The target is UPF0237 protein RUM_06200, and the binder is an antibody Fv. The site combines an exposed face of the target's β-sheet with a helix and short tail at its C-terminus.

Target sequence: MRAVVTVIGKDNVGILHQVSGICAEYRANVIEVTQSVLQDLFAMIMLVDISAMTTDFAVLSDRMNQLGEELGLSIHTMHEDIFNSMHRI

Starting antibody: VH: EVQLQQSGPELVKPGASVKMSCKASGYSFIVSIMHWVKQKPGQGLEWIGFISLFFDDIKYNEKFKGKATLTSDKSSSTAYMELSSLTSKDSAVYYCARIDIIEPRMDYWGQGTTLTVSS VL: DVLMTQTPLSLPVSLGDQASISCRSSQSLLIRDEVNVLEWYLQKPGQSPKLLIYKASNRASGVPDRFSGSGSGTDFTLKISRVEAEDLGVYYCFQHGSSPLTFGGGTKLEIK

Folding the sequences together gives this model.
Amino acid sequence: MRAVVTVIGKDNVGILHQVSGICAEYRANVIEVTQSVLQDLFAMIMLVDISAMTTDFAVLSDRMNQLGEELGLSIHTMHEDIFNSMHRI
Amino acid sequence: EVQLQQSGPELVKPGASVKMSCKASGYSFIVSIMHWVKQKPGQGLEWIGFISLFFDDIKYNEKFKGKATLTSDKSSSTAYMELSSLTSKDSAVYYCARIDIIEPRMDYWGQGTTLTVSS
Amino acid sequence: DVLMTQTPLSLPVSLGDQASISCRSSQSLLIRDEVNVLEWYLQKPGQSPKLLIYKASNRASGVPDRFSGSGSGTDFTLKISRVEAEDLGVYYCFQHGSSPLTFGGGTKLEIK
């Protein structure tokens, strides 16, 4: 089963490292990373396999939100099927 | 504040094509997904499709494949819809509506473009 | 295609009354036993649709608390606890769980 992590905000050093580090901590496997910069806006979407996670989805989501608050970024986590309902279907 | 400004009304002849626009301001266009919706006079709403600028992805309602073509111009923050082989059944108001990549809901709508197809 | 059926088609009410509008989907809109991918819109005369409710029960920014959404799966309800003149228009439910995305047929709120 897969989740989507979205990161939006002003570009900072090491954003990918920190987000993927949280994924590794929870045994969530990063499948794909797509990023784009438009003017000063950084946007990254990370597709993550959460099938082998030992914790609940909510724990991952809360931890990512906390990272966003620490870095001044908008970081959100949602199940892939919810993300796709209006974004990619 | 987010705003979507659509192009003005169109009066066209059957068999022609028309290209209408939806210009976005107040947010980054590239992190948006632009939806298009049809409303015939006195009738309900019908989803046409979307164009995602972040994923370079386009999805059509099967009913509108071959009728509608969605494009965009990132440098001008403008989404376009072209309707081809027009008939009187295409006379309607057409709306654009946007979703950002975080929350899947259409929270901002353009004012609509009225298309009249008349002989 | 997911069929969205709204009842009633027309709803005459007096100012101050409660109004209740039903939306039924031909398949469940509940994703992962967690999120209903169902929205409610109001289209006032001469205006674009405006979002009222998302995820079946969450009010959009700036929507008065007299509007509430409820339901799950296939049966959903929009309630207006105390109808005001500014509430006139056509209400649409909308699903985004399956392509093509589909709207209900609309319910016209008329003040009588």

Residues are numbered sequentially along each chain, not by an antibody scheme. Every structure and binding effect here is a computer prediction rather than a measurement.

At the start, heavy-chain Phe54 and Phe55 lie against the sheet around target Ile45, several antibody loops surround target Met86 and His87, and CDR-L1 meets target His79, Asp81 and Ile82. Each round alters the running best and is judged against it.

Q: Heavy-chain Ser52, in CDR-H2, only grazes target His87. What does the swap S52D do?

A: It is predicted to be tolerated, with no clear gain, so it is not kept. Asp52 is just as marginal a neighbour of target His87, and its charge appears to find no partner.

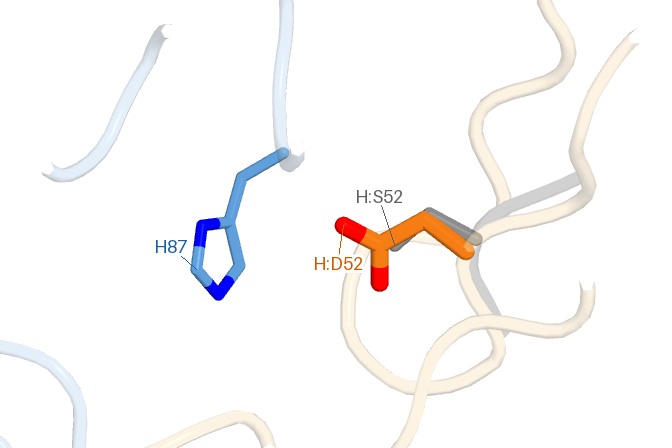
Heavy-chain S52D beside target His87, with the old side chain gray, the new one orange and target residues blue. These views use one predicted model apiece and draw its polar contacts as dashes; the text goes by what most predictions agree on, which may be fewer bonds.

Q: Heavy-chain Ile33 in CDR-H1 rests on target His87. Heavy-chain Ile101 in CDR-H3 touches target Ile8, Ile45 and His87, with a backbone hydrogen bond to the last. How does I33T + I101L fare?

A: The pair is predicted to be neutral, and the starting design remains the running best. Thr33 adds a hydrogen bond to target His87, while Leu101 touches target Phe83 and His87 but loses the sheet contacts and backbone bond. Gains and losses may cancel.

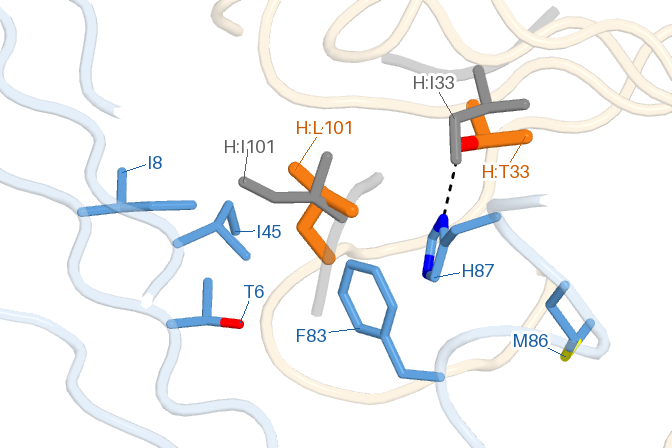
Heavy-chain I33T + I101L, with target residues including Ile8, Ile45, Phe83 and His87.

Q: Heavy-chain Ile102, in CDR-H3, lies against target Ile8 and His76 on the sheet. What follows from I102Q?

A: This swap is predicted to be advantageous and gives a new running best. Gln102 keeps both contacts and hydrogen-bonds to the side chains and backbones of target Thr6 and Ser74, while its own backbone bonds to target His76. An amide can both donate and accept hydrogen bonds, which probably suits these polar groups better than a hydrocarbon does.

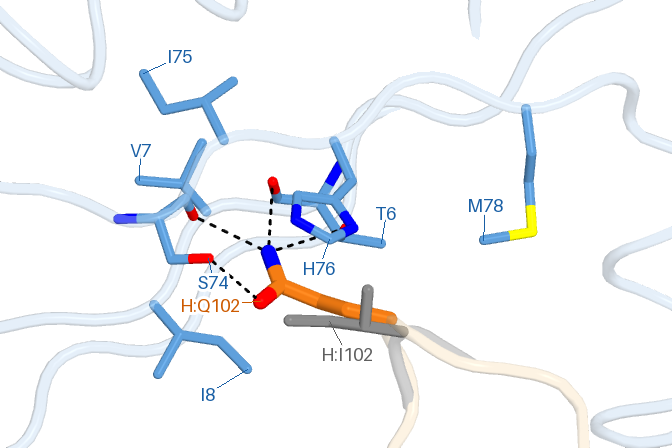
Heavy-chain I102Q among target Thr6, Ile8, Ser74 and His76.

Q: Light-chain Arg32, in CDR-L1, now touches target His79 and forms a salt bridge with target Asp81. What happens with R32S?

A: The swap is predicted to be tolerated, but is not carried forward. Ser32 loses the bridge and hardly reaches target His79. The ion pair may be worth little, as is common where water competes for charges.

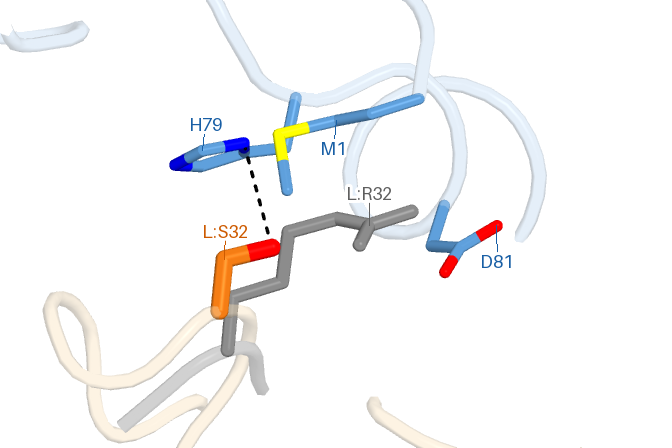
Light-chain R32S near target Met1, His79 and Asp81.

Q: Heavy-chain Val31, in CDR-H1, contacts target Ile8. How does V31T compare?

A: It is predicted to be neutral, and valine stays. Threonine has nearly the same branched shape and still meets target Ile8, with no new bond from its hydroxyl to the target.

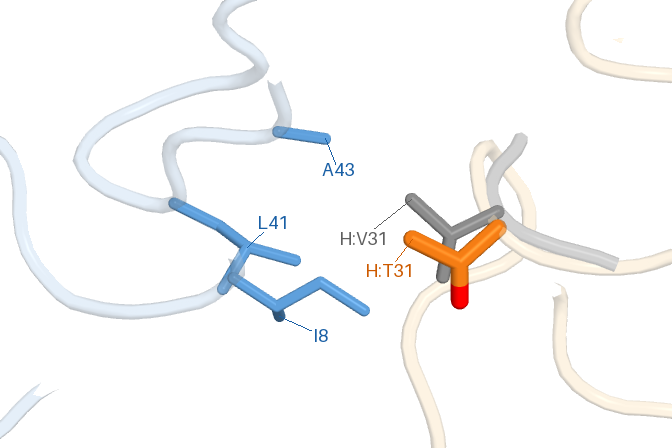
Heavy-chain V31T with target Ile8, Leu41 and Ala43.

Q: Heavy-chain Gln102 bonds to target Thr6, Ser74 and His76 and touches target Ile8. What is the effect of Q102L?

A: It is predicted to be damaging, so glutamine stays. Leu102 still fits against target Thr6, Ile8 and His76 and keeps the backbone bond to the histidine. The bonds to target Thr6 and Ser74 vanish, suggesting that packing alone cannot replace them.

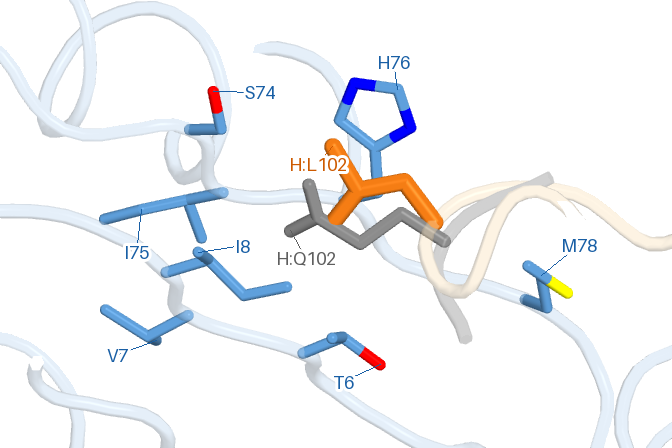
Heavy-chain Q102L among target Thr6, Ile8, Ser74 and His76.

Q: Heavy-chain Glu103, in CDR-H3, hydrogen-bonds to target His76, and light-chain Arg32 pairs with target Asp81. What comes of reversing both charges with heavy-chain E103K + light-chain R32E?

A: Together they are predicted to be tolerated, leaving the running best unchanged. Lys103 has no lasting contact with the target, and Glu32 touches target Met1 and His79 while sitting near the like charge of target Asp81. Neither original charge seems essential.

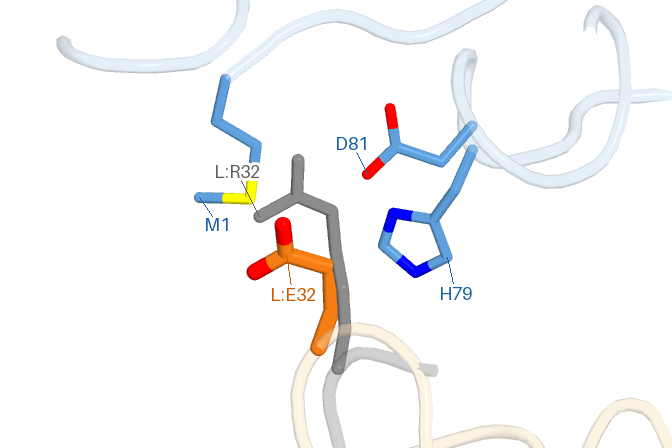
Light-chain R32E near target Met1, His79 and Asp81.

Q: Heavy-chain Ser52 scarcely reaches target His87, while heavy-chain Ile99 in CDR-H3 touches target Met86 and His87. What does S52N + I99V bring?

A: The pair is predicted to be advantageous, and both swaps enter the running best. Asn52 settles against target His87 and hydrogen-bonds to its backbone, while the smaller Val99 keeps both of isoleucine's contacts. The added bond is a plausible reason, but neither swap is tested alone, so the credit cannot be divided.

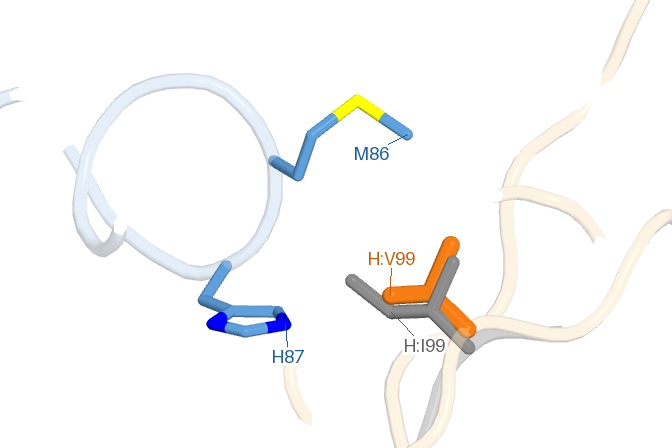
Heavy-chain I99V beside target Met86 and His87.

Q: The amide of heavy-chain Gln102 engages both target Thr6 and Ser74. How does Q102R turn out?

A: Arginine is predicted to be damaging here and is dropped. It touches target Ile8, Ser74 and His76, but hydrogen-bonds only to the serine's side chain. Longer than glutamine and tipped only with donors, it probably cannot reproduce the amide's network.

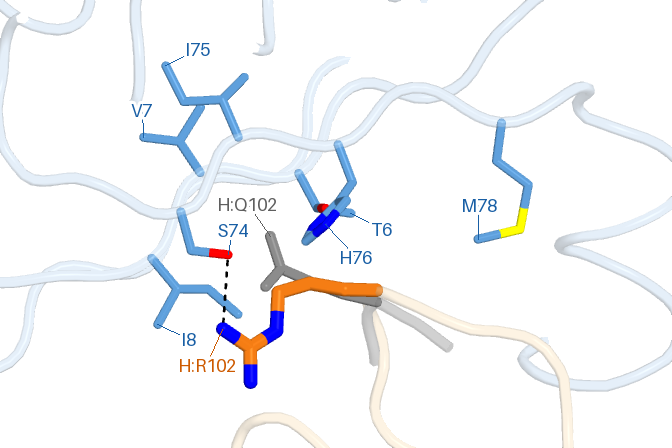
Heavy-chain Q102R among target Thr6, Ile8, Ser74 and His76.

Q: Heavy-chain Asp57, in CDR-H2, forms a salt bridge with target Arg88 and touches target Ile89. Heavy-chain Arg105, in CDR-H3, just brushes target Met86. What about D57F + R105K?

A: The combination is predicted to be damaging, and neither swap is kept. Phe57 leans on target Arg88 without pairing with its charge, and Lys105 remains peripheral. The lost salt bridge is the likelier cause, though the pair does not isolate it.

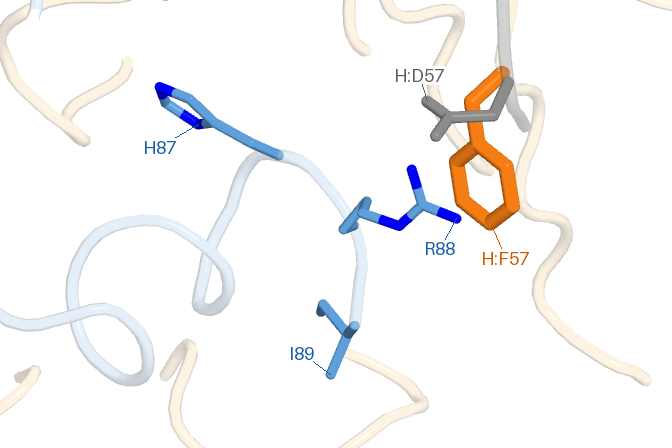
Heavy-chain D57F with target His87, Arg88 and Ile89.

Q: In CDR-H3, the backbone of heavy-chain Asp100 bonds to target His87, and heavy-chain Gln102 bonds to target Thr6, Ser74 and His76. What results from D100N + Q102P?

A: This pair is predicted to be severely damaging and is discarded. Pro102 touches target Ile8 and His76 with no hydrogen bonds, and Asn100 barely meets target His87. Proline lacks both a polar side chain and a backbone NH, and may also distort the loop, although D100N could share the blame.

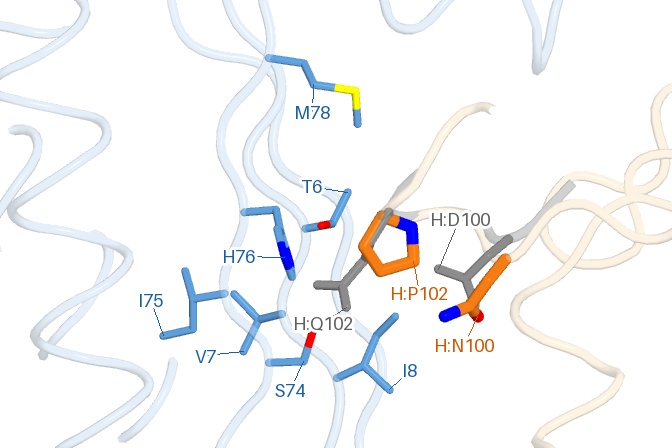
Heavy-chain D100N + Q102P, with target residues including Thr6, Ile8, Ser74 and His76.

Q: Heavy-chain Ile33 makes a packing contact with target His87. What does I33S do?

A: It is predicted to be strongly advantageous and joins the running best. Ser33 hydrogen-bonds to target His87 and the backbone of target Met86. Heavy-chain Asn52 shifts its bond to the histidine's side chain, and heavy-chain Asp57 gains one to the backbone of target Ile89.

A small hydroxyl side chain probably lets this stretch of target settle among polar partners. The earlier Thr33 lacked the bond to target Met86, but it came with a second swap and a different background, so the comparison is imperfect.

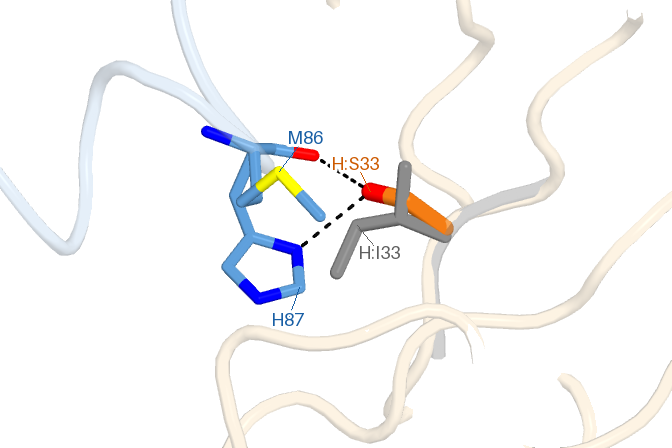
Heavy-chain I33S beside target Met86 and His87.

Q: Heavy-chain Ile30, in CDR-H1, rests on target Leu38. How does I30Y fare?

A: The swap is predicted to be tolerated, without displacing the running best. Tyr30 touches target Leu38 and Leu41 and bonds to both backbones. The contacts do not explain why these additions bring no clear benefit.

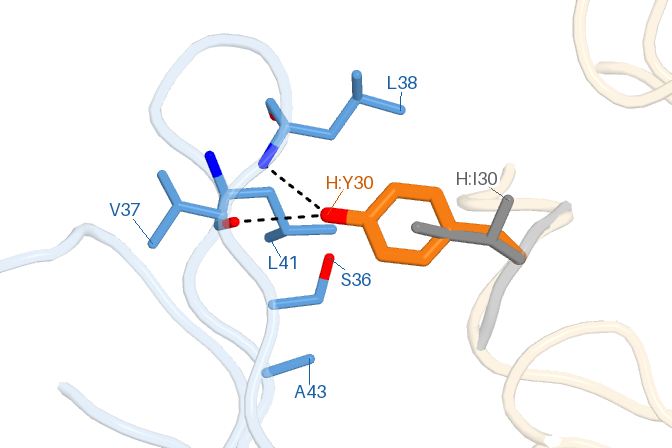
Heavy-chain I30Y near target Ser36, Leu38 and Leu41.

Q: Heavy-chain Gln102 spans target Thr6, Ile8, Ser74 and His76, and light-chain Ile31 in CDR-L1 touches target Ile82. What follows from heavy-chain Q102V + light-chain I31H?

A: The two together are predicted to be damaging and are left behind. His31 reaches target His79, Asp81 and Ile82, but Val102 retains only a contact with target His76. Losing glutamine's bonds is the probable cause, in line with Q102L, though the light-chain swap may contribute.

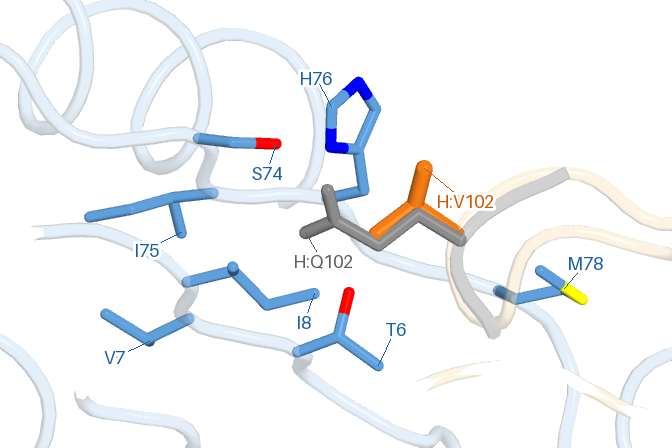
Heavy-chain Q102V among target Thr6, Ile8, Ser74 and His76.

Q: Light-chain Ile31 sits against target Ile82 on the helix. What happens with I31K?

A: Lysine is predicted to be tolerated, though it is not adopted. It still touches target Ile82, presumably because its hydrocarbon stem can stand in for isoleucine.

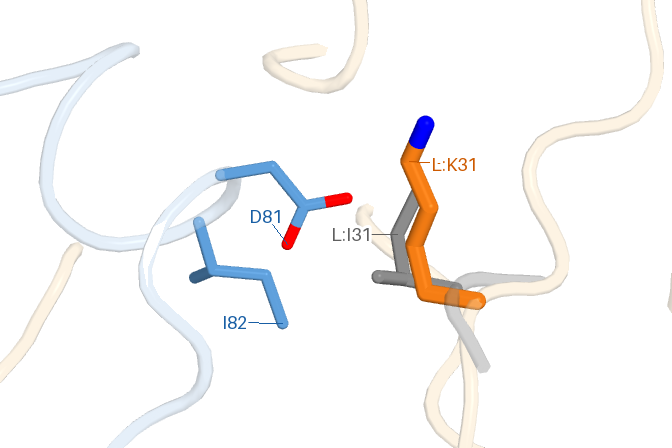
Light-chain I31K beside target Asp81 and Ile82.

Q: Heavy-chain Ile101 contacts target Ile8, Ile45, Phe83 and His87, between sheet and helix. What is the effect of I101V?

A: It is predicted to be neutral, and isoleucine stays. The shorter Val101 keeps only target Ile45 and His87. Together with the earlier leucine, this suggests some latitude in aliphatic shape here.

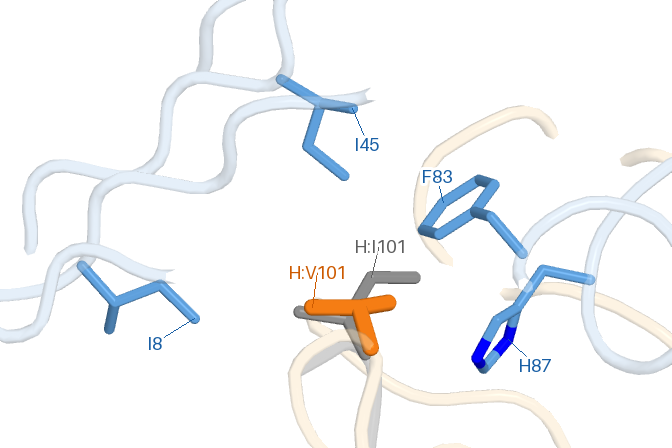
Heavy-chain I101V with target Ile8, Ile45, Phe83 and His87.

Q: Heavy-chain Ser28, in CDR-H1, skims target Leu41, and heavy-chain Glu103 bonds to target His76. How does S28I + E103D compare?

A: The pair is predicted to be tolerated, and the running best stands. Ile28 gains a nonpolar contact with target Leu41, while the shorter Asp103 loses the hydrogen bond. The effects may offset each other, or both may be small.

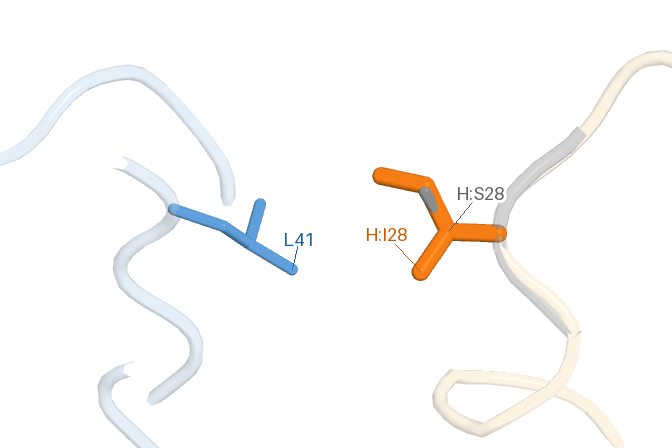
Heavy-chain S28I beside target Leu41.

Q: Light-chain Val37, in CDR-L1, touches target Ile82. What does V37I change?

A: This swap is predicted to be neutral and is not kept. Ile37 meets the same target residue, and its extra carbon finds no new partner.

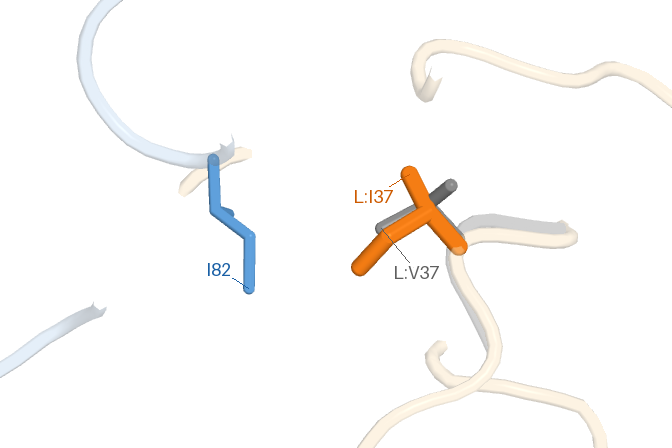
Light-chain V37I beside target Ile82.

The overall best design carries heavy-chain I33S + S52N + I99V + I102Q and an unchanged light chain. It is predicted to be far better than the start, and its interface is modelled with confidence.

Final antibody: VH: EVQLQQSGPELVKPGASVKMSCKASGYSFIVSSMHWVKQKPGQGLEWIGFINLFFDDIKYNEKFKGKATLTSDKSSSTAYMELSSLTSKDSAVYYCARVDIQEPRMDYWGQGTTLTVSS VL: DVLMTQTPLSLPVSLGDQASISCRSSQSLLIRDEVNVLEWYLQKPGQSPKLLIYKASNRASGVPDRFSGSGSGTDFTLKISRVEAEDLGVYYCFQHGSSPLTFGGGTKLEIK

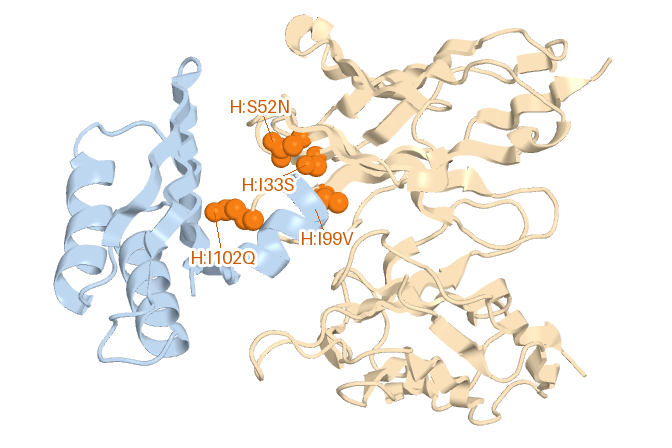
The whole final complex, with the target pale blue, the binder pale orange and the side chains that differ from the start as orange spheres.

Against this target, the predictions favor well-placed, uncharged polar side chains within a nonpolar surround. Heavy-chain position 102 does best with glutamine, whose amide engages target Thr6 and Ser74. Around target Met86 and His87, they favor a small serine at heavy-chain 33, and asparagine at 52 together with valine at 99. An acidic residue at heavy-chain 57 appears to suit target Arg88.

The modelled nonpolar contacts come from an aliphatic residue at heavy-chain 101, from CDR-L1 around target Ile82, and from heavy-chain Phe50, Phe54 and Phe55, although those three rings are never varied. The swaps tried at heavy-chain 28, 30, 31 and 103 and light-chain 32 and 37 make little predicted difference, even when they add contacts. The predictions argue against nonpolar residues or arginine at heavy-chain 102 and, on the evidence of paired swaps, against proline there or an aromatic ring in place of heavy-chain Asp57.